# Exploring mutations in a minibinder against RimM

The target, ribosome maturation factor RimM from Actinomycetota: MQLVVARIGRAHGLRGEVTVEVRTDEPELRLGPGAVLTTEPASTGPLTIETGRVHSGRLLLRFAGVTDRTGADALRNTLLIAEIDPEELPDGDDEYYDHQLMDLDVVTEDGTEIGRITEISHLPSQDLFIVERPDGTEVMIPFVEEIVVEIDLQEQKAVIAPPPGLIDDRADVASDRDEP

The starting 67-residue minibinder: QERERARFPGVGELLAPILPEDPAERRRFAAALRRFYRERPGATPRELLRFRAFEALVEIFLRLEER

Predicted starting complex, target first:
Amino acid sequence: MQLVVARIGRAHGLRGEVTVEVRTDEPELRLGPGAVLTTEPASTGPLTIETGRVHSGRLLLRFAGVTDRTGADALRNTLLIAEIDPEELPDGDDEYYDHQLMDLDVVTEDGTEIGRITEISHLPSQDLFIVERPDGTEVMIPFVEEIVVEIDLQEQKAVIAPPPGLIDDRADVASDRDEP
Amino acid sequence: QERERARFPGVGELLAPILPEDPAERRRFAAALRRFYRERPGATPRELLRFRAFEALVEIFLRLEER
């Protein structure tokens, strides 16, 4: 998949450096030395990042073969585009991309099938799986270590240990015999 | 700009900054939360599920503290 990760700004100095307007949450990964990026316009690139440094709170990059200000000026307003492997995991050990979690089969530790992930809800304090049961009803599963025991992307399963009341809060308590 | 990602922290890490420090106050908060959503006659099905999910997290947190 392709993602815009930066826009090239003004030349800085005389040795081919440019400012960039960062558009990724992972600039160390996407805009580091050795990164090869396609561009918009496509004819400008691809560009290989040789060096990067921070100057006065701004990221400066220099590209292979762009060694003077004239070359740097020609790059102004170019969009830098990264090619992303959809199976690439996030850098954090406790993270997954949303698209990797979609459509996983949700089962309990004892093998009871609950349903399938149809949506991920990002709340300020937590992430929730929305799981559709076979009967079309929904449950919400907090994405936390104590509940989500395992994510198996190869088997397309999420294994959970739900506490009582999370999966089904409907308790049919008949105090009177109701009859049609 | 970038792909959405989901995190799965421990309940302790998640809730410690949010809940009162005093254990008795935490139990009162859990009880108040439970009463709050039962008294919301206009709550949507998804709102009720979110409350149930958060209640479950608080219950886990309280059990971890008893250890």

At the outset, a short binder strand and its flanking loops lay along the target's acidic D94–D98 stretch and reached F143–E146. The binder's third helix covered target E138–V144 and extended toward L166 and D169.

Every structure and binding outcome here was computed, not measured. Each candidate was built from and compared with the reference, the best design up to that point. Mutated residues belong to the binder, and their contact partners to the target.

## R5->Y + L49->F

Strand residue R5 formed salt bridges with target E26 and E95, while L49, in the third helix, rested on E138–M140. The modelled interaction got much weaker, and no reliable pose emerged. Lost charge pairing or added aromatic bulk could have been responsible.

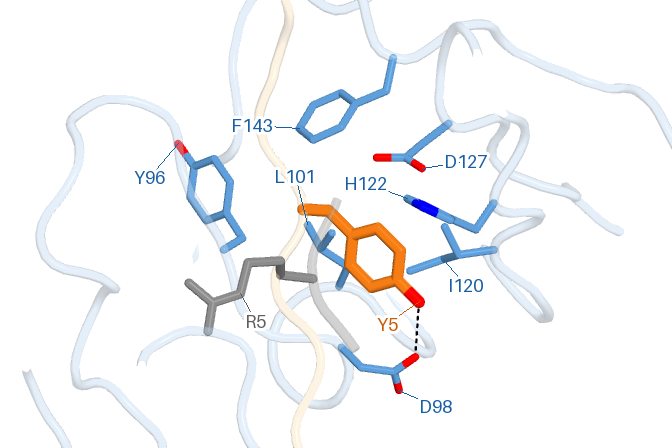
R5->Y with target Y96, D98 and F143 (old side chain gray, new orange, target blue). Throughout, dashed lines are the polar contacts of just the one model drawn; the discussion ignores those that don't recur across predictions.

## R3->E

Loop residue R3 lay against target L3 and Y97, near the like-charged R30. Reversing its charge was computed to be unfavorable. The pose shifted and E3 kept only Y97, suggesting that arginine's reach outweighed any repulsion.

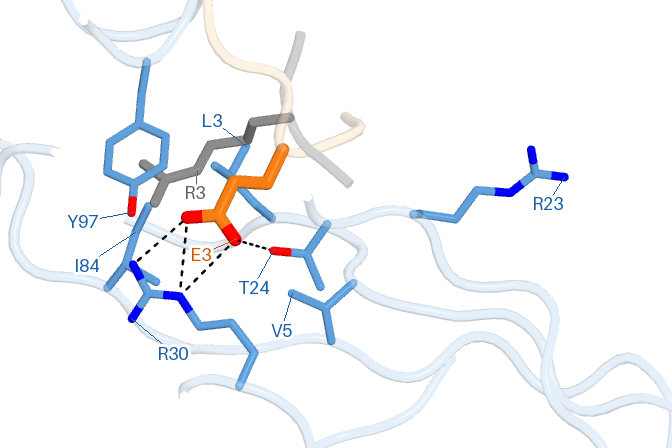
R3->E with target L3, R30 and Y97.

## E4->T + I18->N

Loop residue E4 made a backbone hydrogen bond with target D98 despite their like charges, and I18, in the first helix, grazed S125. The predicted effect was negative. T4 kept the bond and added H122, while N18 had no stable partner. These contacts left the decline unexplained.

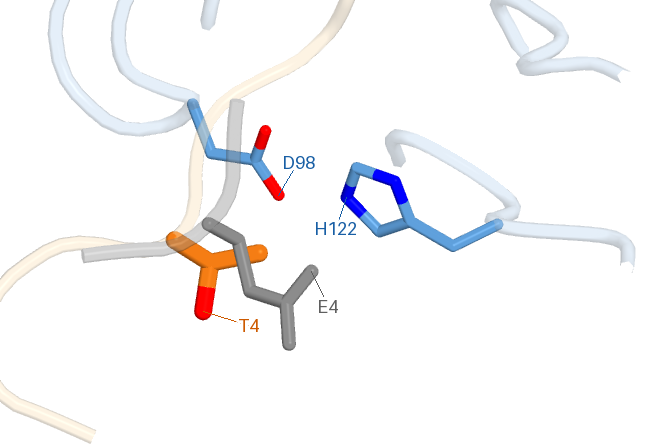
E4->T with target D98 and H122.

## A6->L + A53->L

Strand residue A6 sat against target D127 and F143, and A53, in the third helix, against P142. This candidate was expected to be a far weaker binder. It had no dependable pose, probably because at least one site lacked room for leucine.

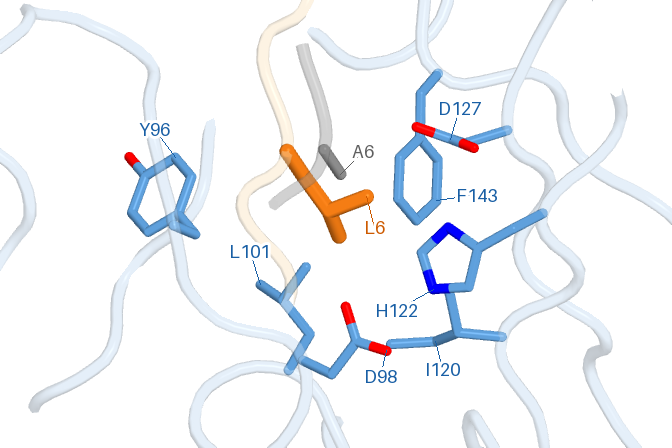
A6->L with target Y96, D127 and F143.

## F8->R + L49->Q

Loop residue F8 touched target D94, Y96 and F143–E145, and L49 covered E138–M140. The pair was computed to be favorable and became the reference.

R8 kept most of the packing, formed a salt bridge with D94, and hydrogen-bonded to the backbone of V148 and V149. Q49 bonded to the backbone of E138 and M140. Both plausibly helped by satisfying polar groups that hydrophobic side chains could only cover.

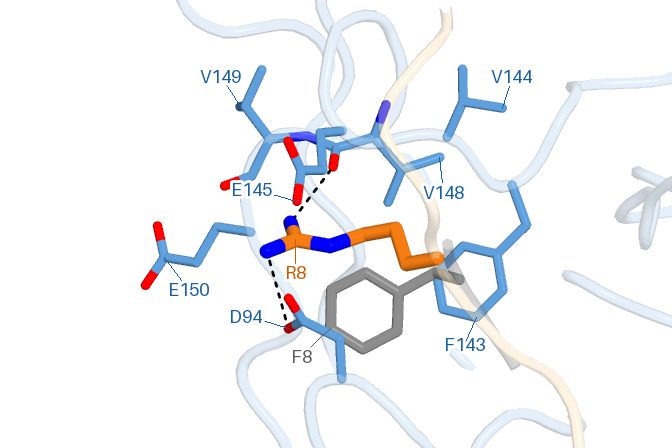
F8->R with target D94, V148 and V149.

## R8->L + A43->M

R8 linked target D94 to V148 and V149, whereas loop residue A43 had no stable partner. The modelled interaction weakened. L8 retained much of the packing but lost the salt bridge and side-chain hydrogen bonds, the likely cause since M43 also stayed off the target.

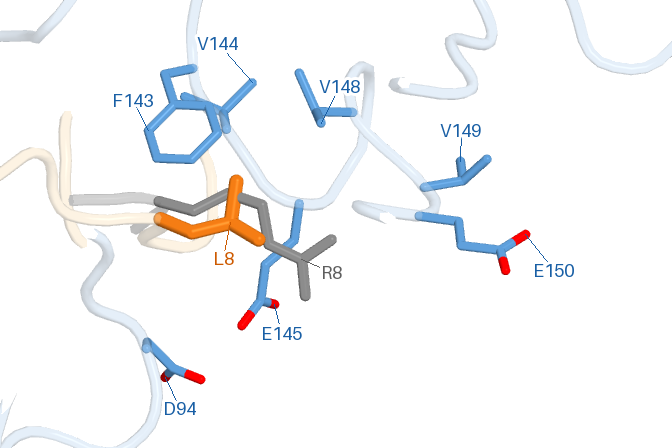
R8->L with target D94, V148 and V149.

## L14->T + R52->L

L14, in the first helix, touched target S125 and Q126, and R52, in the third, leaned on A171. The predicted effect was neutral, so the reference stayed. T14 kept S125 and L52 skimmed G165 and L166, suggesting that the lost contacts contributed little.

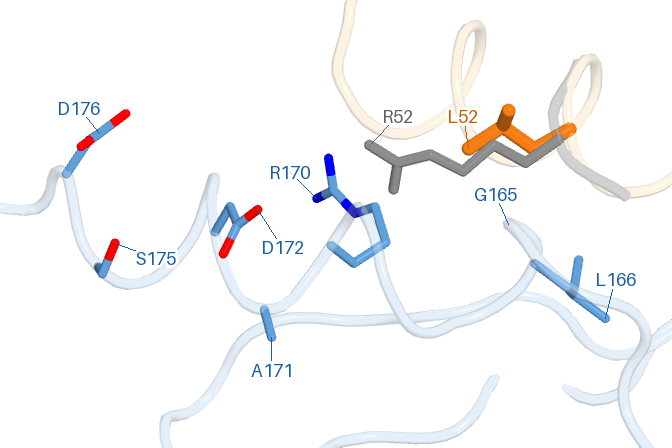
R52->L with target G165, L166 and A171.

## L57->I + L64->F

In the third helix, L57 lay on target P142 and V144, and L64 brushed E146. Computed binding hardly changed. I57 preserved both contacts, as might be expected of a similar hydrophobic residue, and F64 settled against E146 without evident benefit.

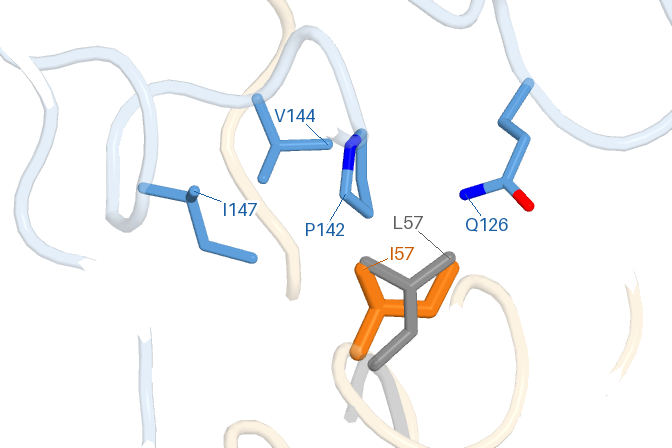
L57->I with target P142 and V144.

## Q1->R + V11->L

Terminal Q1 shared a backbone hydrogen bond with target R23, while V11, in the first helix, touched V144 and E146. A weaker binder was expected from this pair. R1 lost the bond and placed a positive charge near R23, and L11 lost V144. Either change could have hurt.

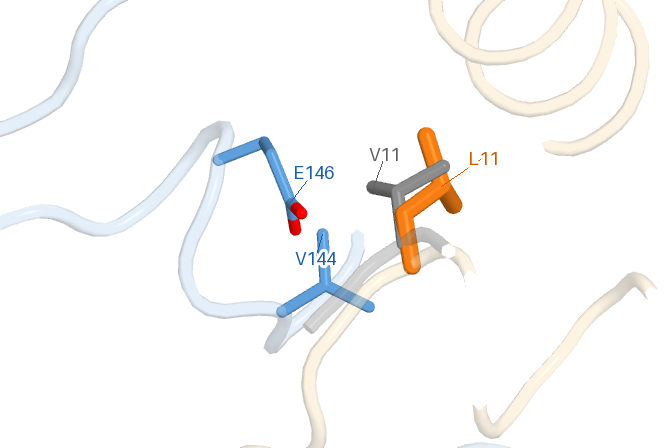
V11->L with target V144 and E146.

## R46->E

R46, in the third helix, formed salt bridges with target E119 and E138 and touched M140. The modelled interaction remained about as strong. E46 lost both bridges and only grazed M140, so those charge pairs apparently added little, perhaps because water competed for them.

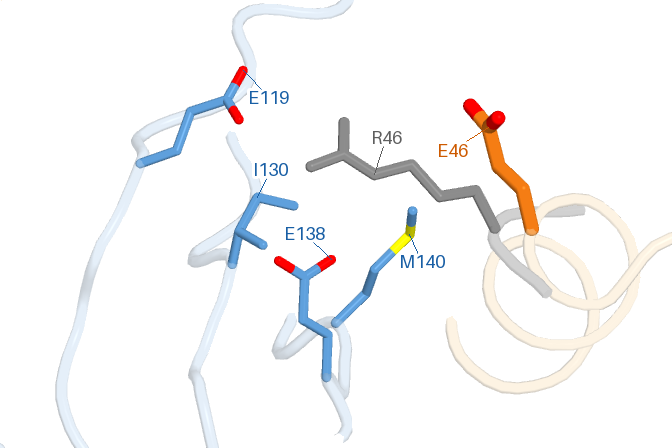
R46->E with target E119, E138 and M140.

## E4->L + R8->L

E4 touched target D98 and H122, and R8 held its polar links to D94, V148 and V149. The combination was computed to be unfavorable. Both leucines kept their backbone bonds, but L8 again lacked arginine's side-chain links. Two declines sharing R8->L implicated that mutation, though neither isolated it.

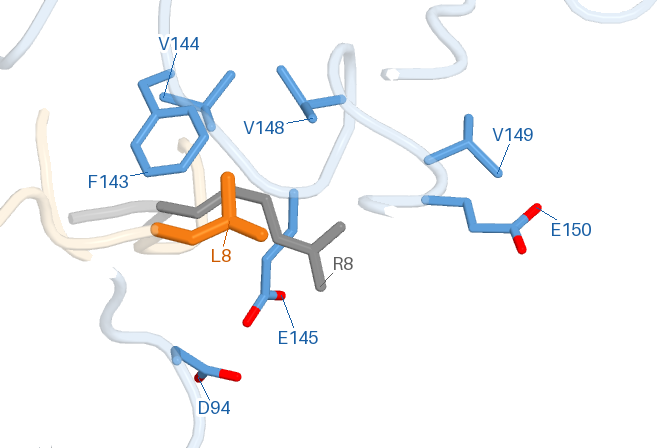
R8->L with target D94, F143 and V148.

## Q1->P

Q1 still made its backbone hydrogen bond with target R23. The predicted effect of proline was positive, making this the reference. P1 scarcely reached R23, but binder E2 gained packing against target L3 and T24 and a hydrogen bond to T24. Proline's rigid ring may have positioned its neighbor better.

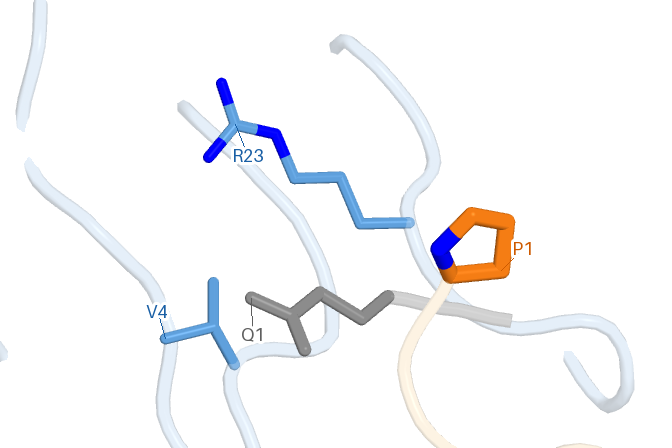
Q1->P with target V4 and R23.

## Y37->R + E55->L

Neither Y37, in the second helix, nor E55, in the third, had a lasting target contact. The modelled interaction got stronger, and both mutations were carried forward.

R37 formed a salt bridge with target D172, and binder R52 gained one with D169, while L55 stayed off the target. Adding a positive charge and removing a negative one probably suited this acidic patch, though their contributions were not separated.

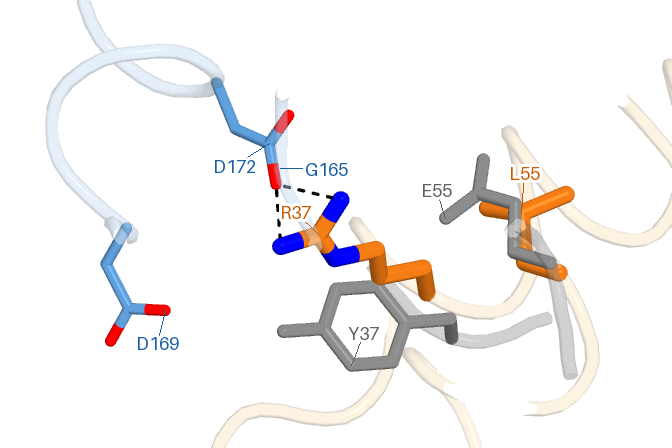
Y37->R + E55->L with target D169 and D172, the old binder laid onto the new pose.

## P1->I + R8->E

P1 now brushed target D25, and R8 remained paired with D94. The predicted effect was strongly negative. No trustworthy pose was found. Glutamate would likely repel D94 and could not donate arginine's hydrogen bonds, although losing proline may also have mattered.

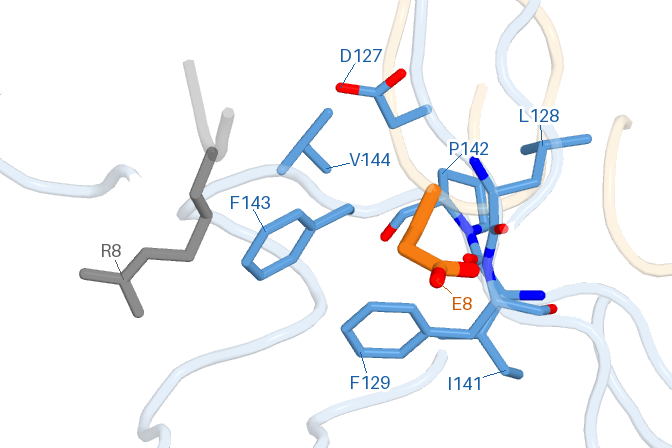
R8->E with target P142, F143 and V144, the variant laid onto the earlier design's pose.

## R5->L + R52->H

R5 and R52 formed salt bridges with target E95 and D169, respectively. This candidate was expected to be a weaker binder. L5 lay against P90 and E95–Y97, while H52 only skimmed L166. The extra packing apparently could not compensate for the lost charge pairs.

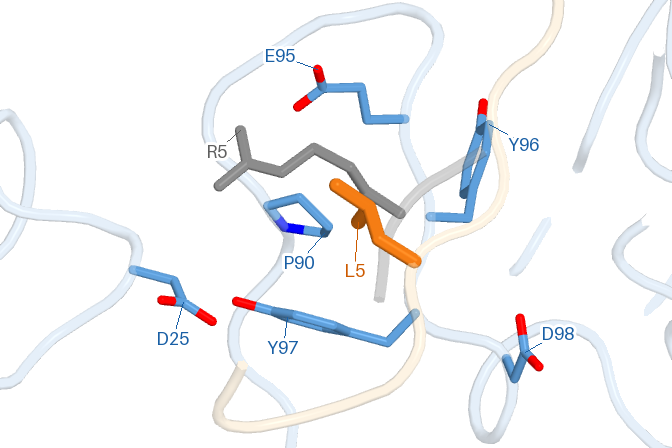
R5->L with target P90, E95 and Y97.

## G10->S

Loop residue G10 lightly touched target E145 and E146. Serine was computed to be neutral. It made the same faint contacts, so its hydroxyl seemed to offer nothing new.

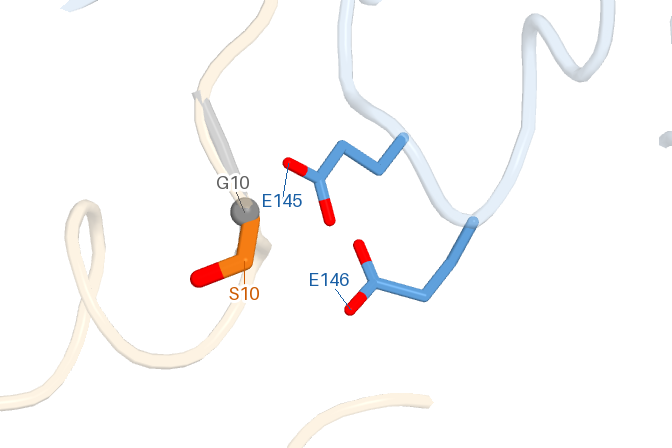
G10->S with target E145 and E146.

## R3->L + V11->S

R3 by now touched target L3 and H99, hydrogen-bonded to Y97 and formed a salt bridge with E88. V11 rested on V144 and E146. The modelled interaction became far weaker.

Leucine at binder position 3 still touched target L3 and Y97 but lost the polar links. S11 gained a hydrogen bond to E146 while giving up its packing. Losses at both sites probably contributed.

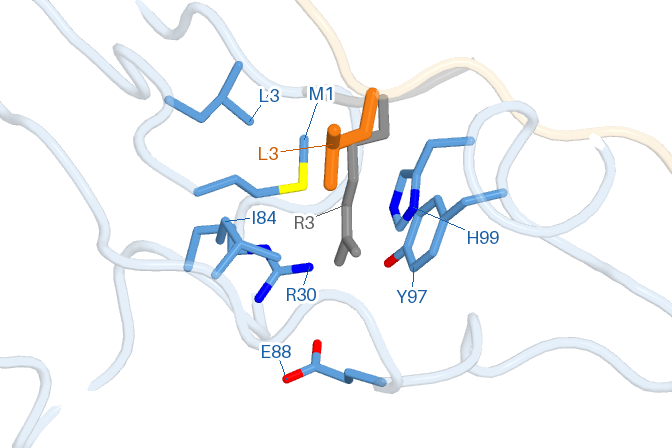
R3->L with target L3, E88, Y97 and H99.

## Q49->N

Q49 touched target V139 and M140 and hydrogen-bonded to the M140 backbone. Predicted binding was essentially unchanged, and Q49 was retained. N49 bonded to the E138 backbone instead, suggesting that either amide could serve this strand.

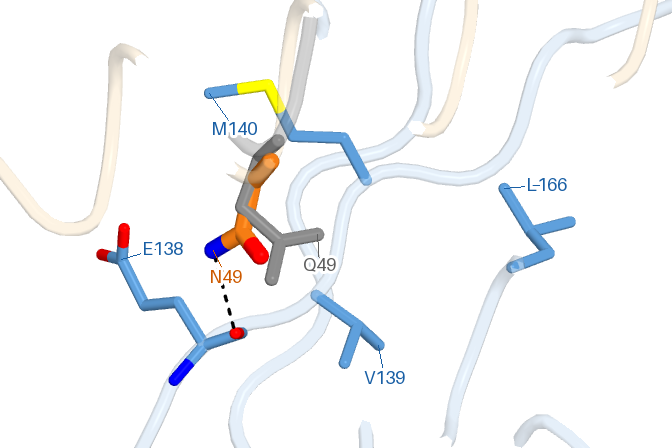
Q49->N with target E138, V139 and M140.

## The resulting design

The best design combined Q1->P + F8->R + Y37->R + L49->Q + E55->L. It had a confidently modelled interface and was expected to be a much stronger binder than the start.

Its sequence: PERERARRPGVGELLAPILPEDPAERRRFAAALRRFRRERPGATPRELQRFRAFLALVEIFLRLEER

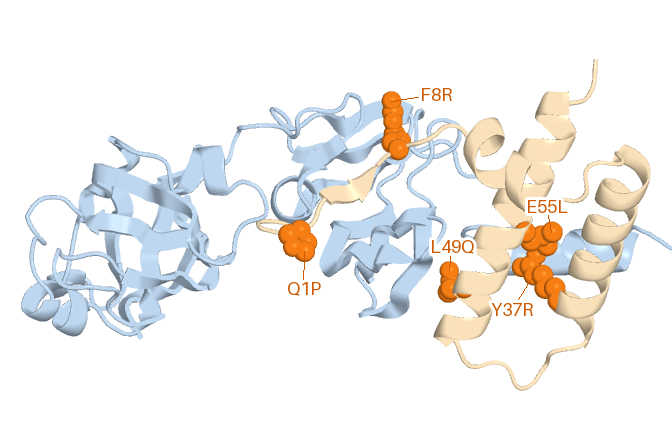
The final complex, with the target pale blue, the binder pale orange and the changed side chains as orange spheres.

## What RimM wants from a binder

The predictions favored backbone pairing of binder positions 4, 6 and 8 with target D98, Y96 and D94, supported by arginines at 3, 5 and 8 reaching E88, E95 and D94. They also favored proline at position 1, an amide at 49 facing the E138–M140 backbone, and R37 together with L55, with R37 reaching target D172. Positive charge was not needed everywhere, as binder R46 tolerated reversal.

The preferred designs kept compact nonpolar contacts: binder A6 against target F143, A53 against P142, V11 against V144, and leucine or isoleucine at 57 over P142 and V144.

The models argued against acidic or leucine replacements at binder positions 3 and 8, uncharged residues at 5, and enlarging both alanines together. Most of this evidence came from paired mutations, so it is firmer for the combinations than for any single position.